# Recognizing an acidic patch on glycerol-3-phosphate cytidylyltransferase

A surface that mixes carboxylates with hydrophobic side chains poses a double problem: a partner must cover the nonpolar groups without stranding the charges away from water. The bacterial enzyme glycerol-3-phosphate cytidylyltransferase presented such a site to a helical minibinder of 64 residues. All structures and binding outcomes here were predicted from models of the interface, and none was measured.

Target sequence: MKKVITYGTFDLLHPGHIHLLRRARALGDYLIVGVSTDDFNHKKNKNAFHNYADRRTIVEAIRYVDQVIPETSWEQKPDDILTYDIDIFVMGDDWRGQFDDLKTYCDVVYLPRTTGISTSKIKKSHLF

Starting binder: VTLREIFQVMRQIRKYPSPAAEERYARIVRRYRRAHRYGASQADLRALMRDAQRLLREARRAAQ

The two are predicted to dock like this:
């Protein structure tokens, strides 16, 4: 069984999130998603629209996601790869190179983004 | 010796990053993953633990 992991905040879901998760799931047989906790987002100077519990609930409902775990720190990724026996670590292509130190532990894949769609653009165009 | 005990030593090594130790640490990770997936004898687990503990001691000294 090939296990795949990816991480993100997954706030205000849009089709780009779904395309990423579908492609990540297709690389293996089981997809684990690390969802950033509210405390970790604060450490990253981010504020999500939905709290962690709601974002987890939403991500758990996505057909391509097999398991959700909390993302609580920058350092947890090597531990998760070893704990869950991960074969492939996936991020969006805008992160290319940023996680190459994880190649010690498993394969690292960067996936292309769906261009032209973002949560910020959608929110601003519809909040009026 | 258990894989869980070896894993905890591997976590401690990461607290003392060193370019000089990268290849040795990567070999320990590969041995751990093979043992986790396919099993290993107690003799092999003791050897892996000894090598991990040795690397941890060296990494701590290098960080002083």
């Amino acid at each position: 069984m090939k296990k795949v992991i990816t991480y993100g905040t997954f706030d205000l879901l849009h089709p780009g999130h779904i395309h990423l998760l579908r492609r990540a799931r297709a690389l293996g047989d089981y997809l684990i998603v690390g969802v950033s906790t509210d405390d970790f987002n604060h450490k990253k100077n981010k504020n999500a629209f939905h709290n962690y519990a709601d974002r987890r609930t939403i991500v758990e409902a996505i057909r391509y996601v097999d398991q959700v775990i909390p993302e609580t720190s920058w350092e947890q990724k090597p531990d998760d790869i070893l704990t869950y026996d991960i074969d492939i670590f996936v991020m969006g292509d805008d992160w290319r190179g940023q996680f190459d130190d994880l190649k010690t532990y498993c394969d690292v894949v960067y996936l292309p983004r769906t261009t032209g769609i973002s949560t910020s653009k959608i929110k601003k165009s519809h909040l009026f | 010796v258990t894989l869980r005990e070896i894993f905890q030593v591997m976590r401690q090594i990461r607290k003392y990053p060193s370019p000089a130790a990268e290849e040795r640490y990567a070999r320990i990770v590969r041995r751990y993953r093979r043992a986790h997936r396919y099993g290993a004898s107690q003799a092999d687990l003791r050897a892996l633990m000894r090598d991990a503990q040795r690397l941890l001691r060296e990494a701590r000294r290098a960080a002083q």

On the target, Pro78, Asp79, Leu82 and Thr83 lay in one helical stretch, and Thr104 and Tyr105 in another. Asp85, Ile86 and Asp87 occupied a loop. The binder faced them with its first two helices, and every residue numbered below 65 in this account is the binder's. Each round mutated the best design so far, called the parent.

## The helix faces around Asp79 and Leu82

Round 1 introduced R11M, and of the two designs the parent was the better predicted binder. Arg11, on helix 1, had lain against the target's Asp79 and formed a salt bridge with it. Methionine offered similar reach without the charge, and the variant could not be placed reliably on the target. The ion pair probably helped to anchor this helix.

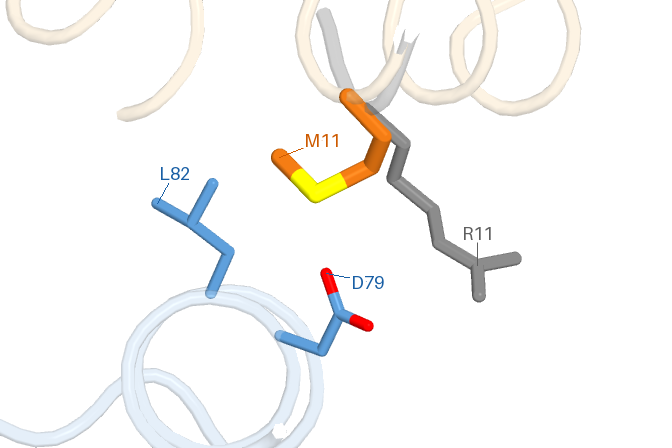
R11M near the target's Asp79 and Leu82, with the old side chain in gray, the new one in orange and target residues in blue. Each close-up shows one of several predicted models, with close polar atoms joined by dashes; the discussion ignores those that don't recur across predictions.

Round 2 combined F7L, R14D and R33Q, which appeared to compromise predicted binding severely. On helix 1, Phe7 had rested on the target's Asp79 and Leu82, while Arg14 touched Pro78 and paired with Asp79. On helix 2, Arg33 had covered Leu82, bridged to Asp85 and Asp87, and hydrogen-bonded to the backbone of Ile86 and Tyr105. No dependable complex emerged. Losing two cations and setting an acid near Asp79 was a plausible cause, although the mutations could not be judged separately.

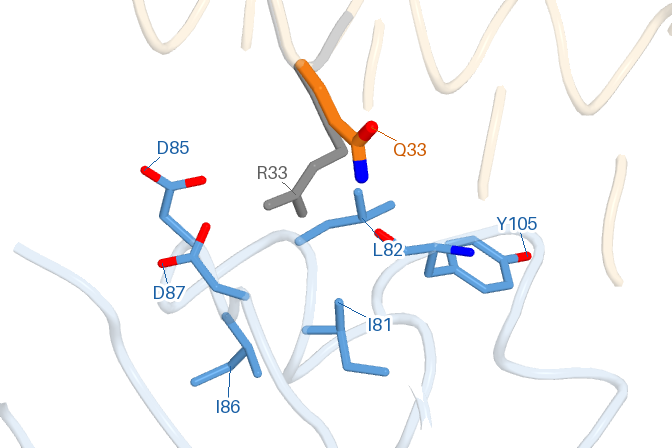
R33Q, overlaid on the parent's pose, near the target's Leu82, Asp85, Ile86, Asp87 and Tyr105.

In round 3, the variant with R14E, A26L and Y32E was expected to lose much of its affinity. Its position on the target was uncertain. Glu14 again put an acid in place of a partner for Asp79, and Glu32 put another where an aromatic ring on helix 2 had covered the target's Leu82. Leu26 added bulk where alanine had only grazed Thr104. Any of these might have contributed.

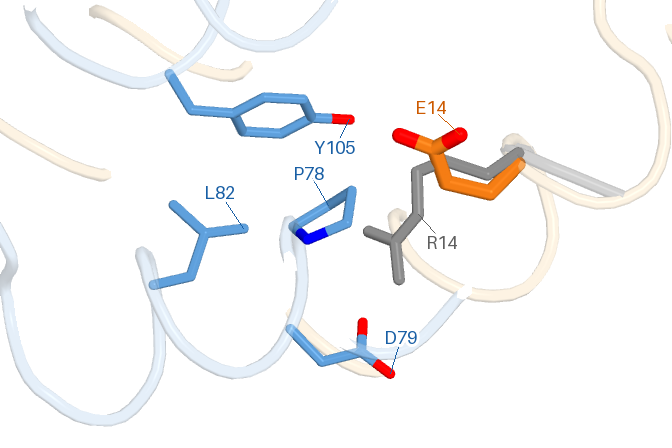
R14E, overlaid on the parent's pose, near the target's Pro78 and Asp79.

## The periphery and the Leu82 patch

Round 4 paired E22A with R27E, and the variant was the better predicted binder, so it became the parent. Neither helix 2 position held a lasting contact with the target before or after, so contacts did not explain the gain. An effect on the binder's own helices was possible, but neither mutation could be credited alone.

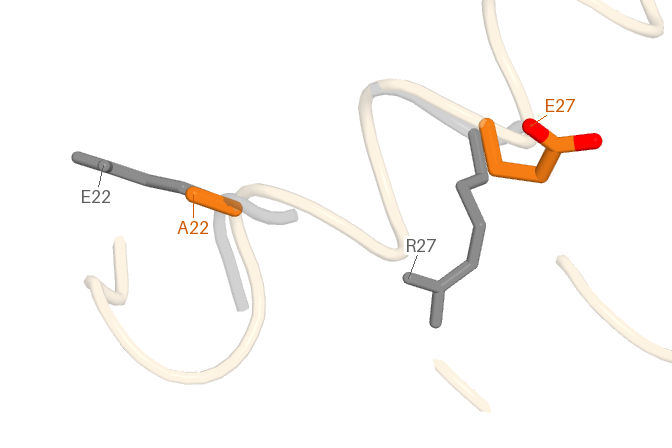
E22A and R27E, with no target residue near enough to draw.

In round 5, D44T appeared to boost predicted binding greatly and was carried forward. Position 44, on helix 3, made no persistent contact as either aspartate or threonine. Elsewhere, however, the binder's Met10 now settled against the target's Leu82. The mutation may have adjusted the helical bundle, or helped by removing a negative charge from the partner of an acidic site. Both explanations remained conjecture.

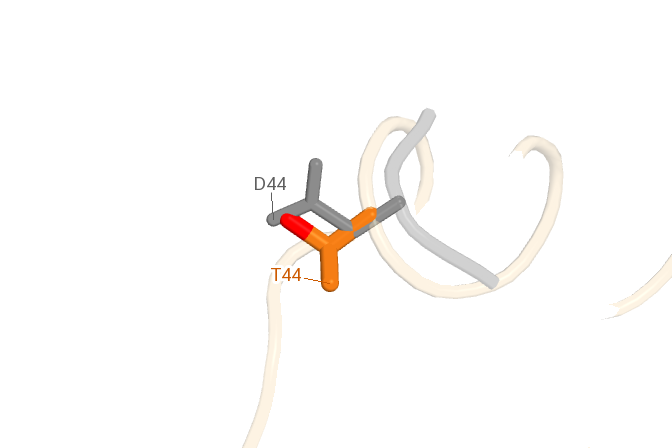
D44T, with no target residue near enough to draw.

In round 6, the F7L variant was expected to keep roughly the affinity of the parent, which was retained. Leucine still covered the target's Leu82 but gave up phenylalanine's contact with Asp79. Met10 also lost its hold on Leu82, while the binder's His36 gained a hydrogen bond to the backbone of Thr83. These changes may have offset one another. An aromatic ring thus seemed dispensable here, which pointed to the arginine replacements as the likelier trouble in round 2.

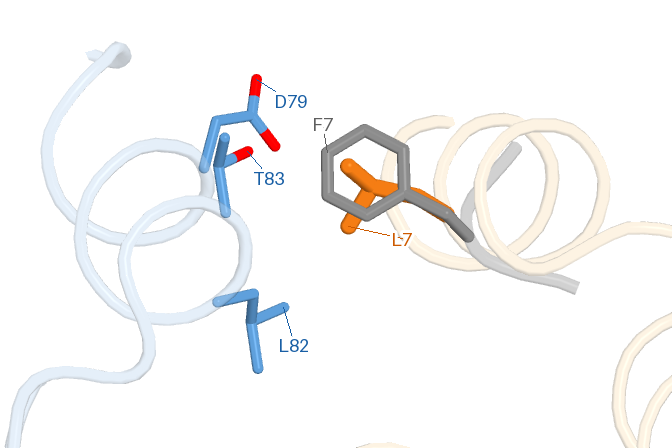
F7L near the target's Asp79, Leu82 and Thr83.

## The carboxylates of helix and loop

Round 7 brought R11N and A26L together, and the parent was by far the better predicted binder. Asparagine was shorter than Arg11 and neutral, so it could not reproduce the salt bridge to the target's Asp79. Leu26 may also have crowded Thr104. The variant had no reliable binding geometry, as with the earlier replacement of Arg11, but the two effects were not separated.

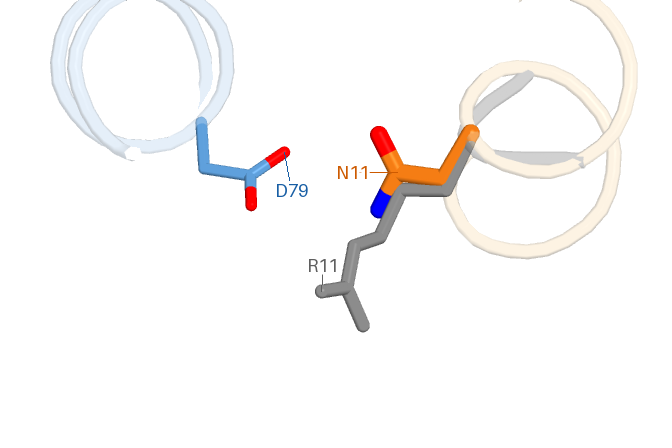
R11N, overlaid on the parent's pose, near the target's Asp79.

In round 8, R37I alone appeared to weaken predicted binding sharply. Arg37, on helix 2, had formed salt bridges with both Asp85 and Asp87 of the target's loop. A guanidinium group can spread its charge and hydrogen bonds across neighboring carboxylates, whereas isoleucine offers them nothing. With this single change the model no longer settled on a complex, suggesting that these bridges were a principal anchor.

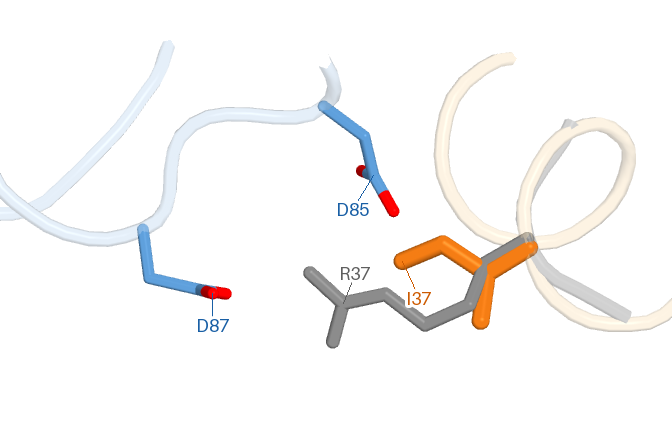
R37I, overlaid on the parent's pose, near the target's Asp85 and Asp87.

The round 9 variant, carrying R14E, R33K and R37K, was predicted to suffer a large loss of affinity. The lysines preserved positive charge opposite the target's loop, though with less reach and fewer hydrogen-bond donors than arginine. Glu14, meanwhile, reversed the charge facing Asp79. No trustworthy arrangement was found, and because that reversal might have sufficed, the round said little about either lysine.

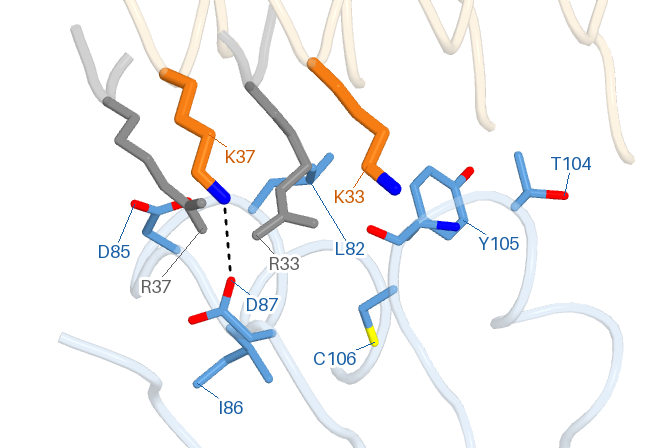
R33K and R37K near the target's Leu82, Asp85, Ile86, Asp87 and Tyr105.

Round 10 tried F7H with R33F, and the predictions strongly favored the parent. Histidine made the group covering the target's Leu82 more polar. Phenylalanine at position 33 was hydrophobic enough for Leu82, but could donate no hydrogen bonds to the backbone of Ile86 and Tyr105 and could not pair with the aspartates. Either change might explain why the binder's placement became uncertain.

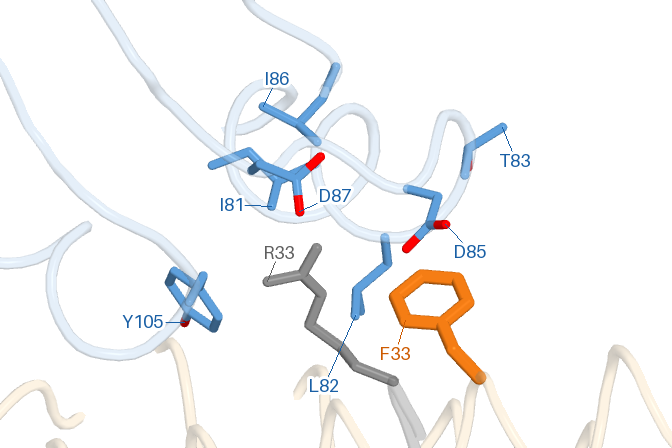
R33F near the target's Leu82, Asp85, Ile86, Asp87 and Tyr105.

## Along helix 2 and across to helix 1

In round 11, A21M appeared to be neutral for predicted binding and was not kept. Neither alanine nor methionine at this helix 2 position engaged the target consistently. The added hydrophobic bulk presumably found nothing there to bury.

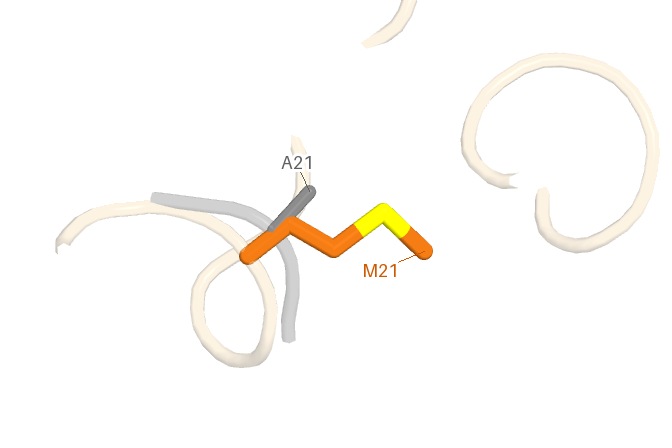
A21M, with no target residue near enough to draw.

In round 12, the variant with F7R, R33H and R37H was expected to bind far more weakly. Histidine is short and mostly uncharged at neutral pH, making it a poor substitute for the two arginines that had reached the target's Asp85 and Asp87. Arg7 added a cation near Asp79, but at the expense of the ring over Leu82. Together they left no well-defined complex.

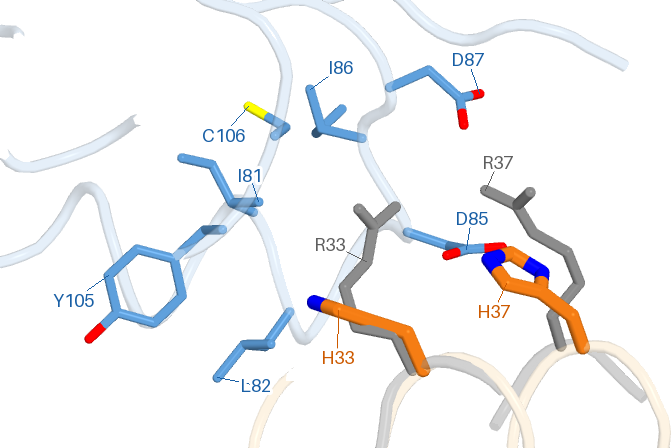
R33H and R37H, overlaid on the parent's pose, near the target's Asp85, Ile86, Asp87 and Tyr105.

Round 13 combined M10A, R14Y and Y25M, and the parent was much the stronger predicted binder. Alanine shortened the side chain that had reached the target's Leu82, and Tyr14 lacked the charge for Asp79. On helix 2, Tyr25 had lain against Thr104 and Tyr105 and hydrogen-bonded to the latter, a bond methionine was ill suited to replace. With three contacts altered at once, the doubtful docking could not be traced to any one.

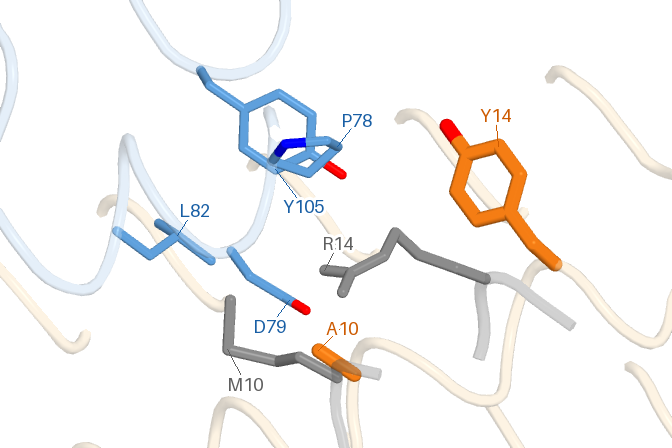
R14Y and M10A, overlaid on the parent's pose, near the target's Pro78, Asp79 and Leu82.

In round 14, R14I, A26S and H36M appeared to reduce predicted binding greatly, and no convincing complex formed. Ala26 had only brushed the target's Thr104, and His36 had been similarly marginal at Leu82, Thr83 and Asp85. Arg14 was therefore the main suspect, since isoleucine might still meet Pro78 but could not pair with Asp79.

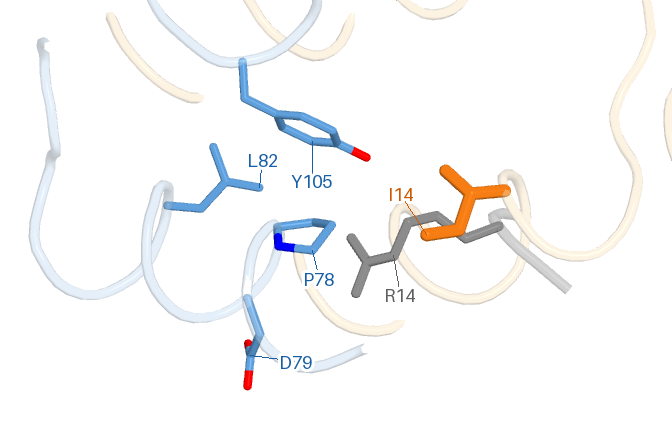
R14I near the target's Pro78 and Asp79.

## The groups facing the loop and Leu82

The round 15 variant, with F7M and R33E, was predicted to lose a great deal of affinity and could not be positioned with any certainty. Methionine kept position 7 nonpolar. Glutamate, however, placed a negative charge beside the target's Asp85 and Asp87 and could not donate hydrogen bonds to backbone carbonyls, making it the more probable cause.

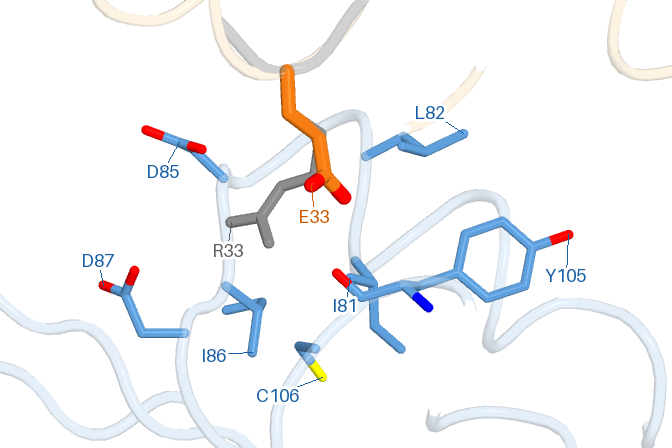
R33E, overlaid on the parent's pose, near the target's Asp85, Ile86, Asp87 and Tyr105.

Round 16 introduced Q12E, R33K and A43E, and this variant was the better predicted binder, becoming the new parent. Lys33 still lay on the target's Leu82 and hydrogen-bonded to the backbone of Ile86 and Tyr105. It no longer bridged to Asp85 and Asp87, which remained paired with Arg37. Position 12 on helix 1 and position 43 on helix 3 had no stable target contact in either form.

The contacts did not account for the improvement, and no one mutation could claim it. They did suggest that packing and backbone hydrogen bonds mattered more at position 33 than its salt bridges, at least while Arg37 was present.

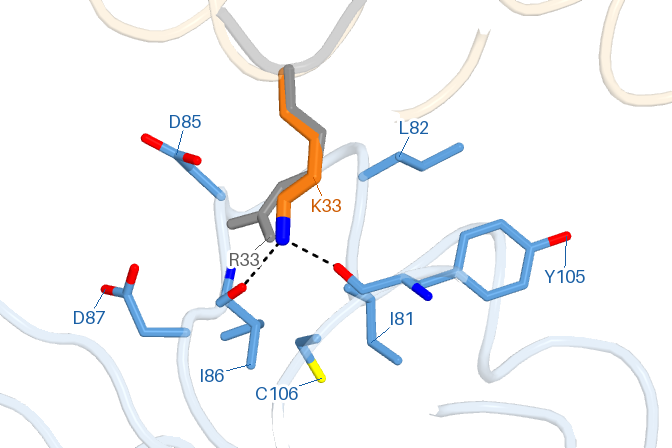
R33K near the target's Leu82, Asp85, Ile86, Asp87 and Tyr105.

In round 17, F7Y with R11M appeared to compromise predicted binding severely. Tyr7 stayed on the target's Leu82 and exchanged packing against Asp79 for a hydrogen bond to it. Met11 lost the salt bridge and merely skimmed Asp79 and Leu82. A neutral hydrogen bond apparently could not stand in for the ion pair, although tyrosine may have carried a cost of its own.

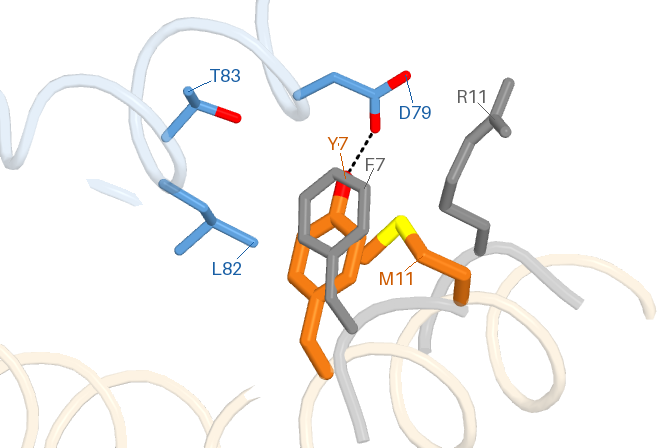
F7Y and R11M near the target's Asp79, Leu82 and Thr83.

In round 18, the variant bearing F7I and R37L was expected to lose much of the parent's affinity, and its placement was unreliable. Arg37 by now lay against the target's Asp85 as well as bridging both loop aspartates. Leucine, like isoleucine before it, could not balance those charges. That probably dominated, though branched Ile7 may also have fitted Leu82 poorly.

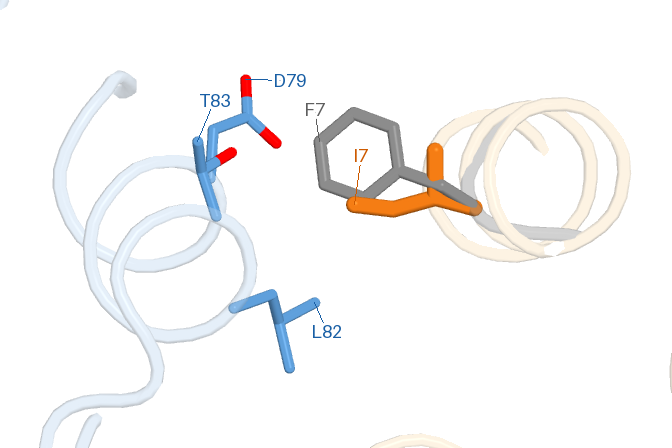
F7I, overlaid on the parent's pose, near the target's Asp79, Leu82 and Thr83.

Round 19 combined R14E, Y32R and R37I, and the parent was the better predicted binder by a wide margin. The variant gave up one salt bridge to the target's Asp79, both of Arg37's bridges to the loop, and an aromatic contact with Leu82. No credible complex was obtained, so the new cation at position 32 evidently did not make up for those removed.

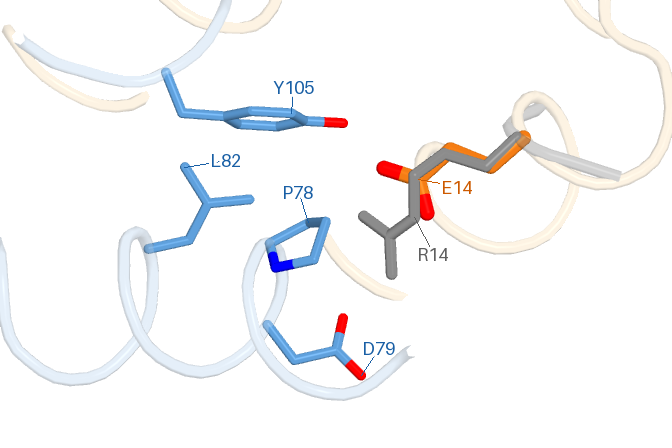
R14E, overlaid on the parent's pose, near the target's Pro78 and Asp79.

## The interface as a whole

The best design came from round 16 and carried Q12E, E22A, R27E, R33K, A43E and D44T. It was predicted to bind far better than the starting design, through a confidently modelled interface.

Final binder: VTLREIFQVMREIRKYPSPAAAERYAEIVRRYKRAHRYGASQETLRALMRDAQRLLREARRAAQ

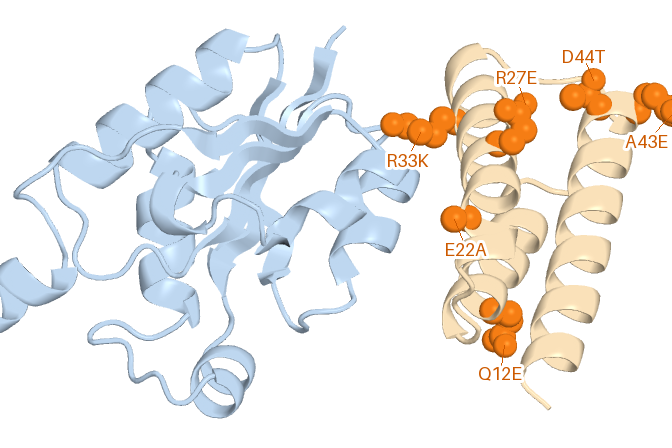
The whole final complex, with the target in pale blue, the binder in pale orange and side chains that differ from the start as orange spheres.

The predictions favored long cations opposite the target's carboxylates: Arg11 and Arg14 at Asp79, and Arg37 at Asp85 and Asp87. Single mutations supported this for positions 11 and 37, whereas position 14 was changed only in combination. Position 33 suited lysine or arginine, whose nonpolar stems could cover Leu82 while their tips bonded to the target's backbone.

Between these anchors, the favored design covered the target's Leu82 with Phe7, Met10 and Tyr32, and leucine served about equally well at position 7. Tyr25 and Val29 met the target's Tyr105. The models argued against acids facing the aspartates and against neutral replacements for the anchoring cations. Most retained mutations lay outside the contact surface, so the predictions favored preserving this pattern of charge and packing while varying the residues around it.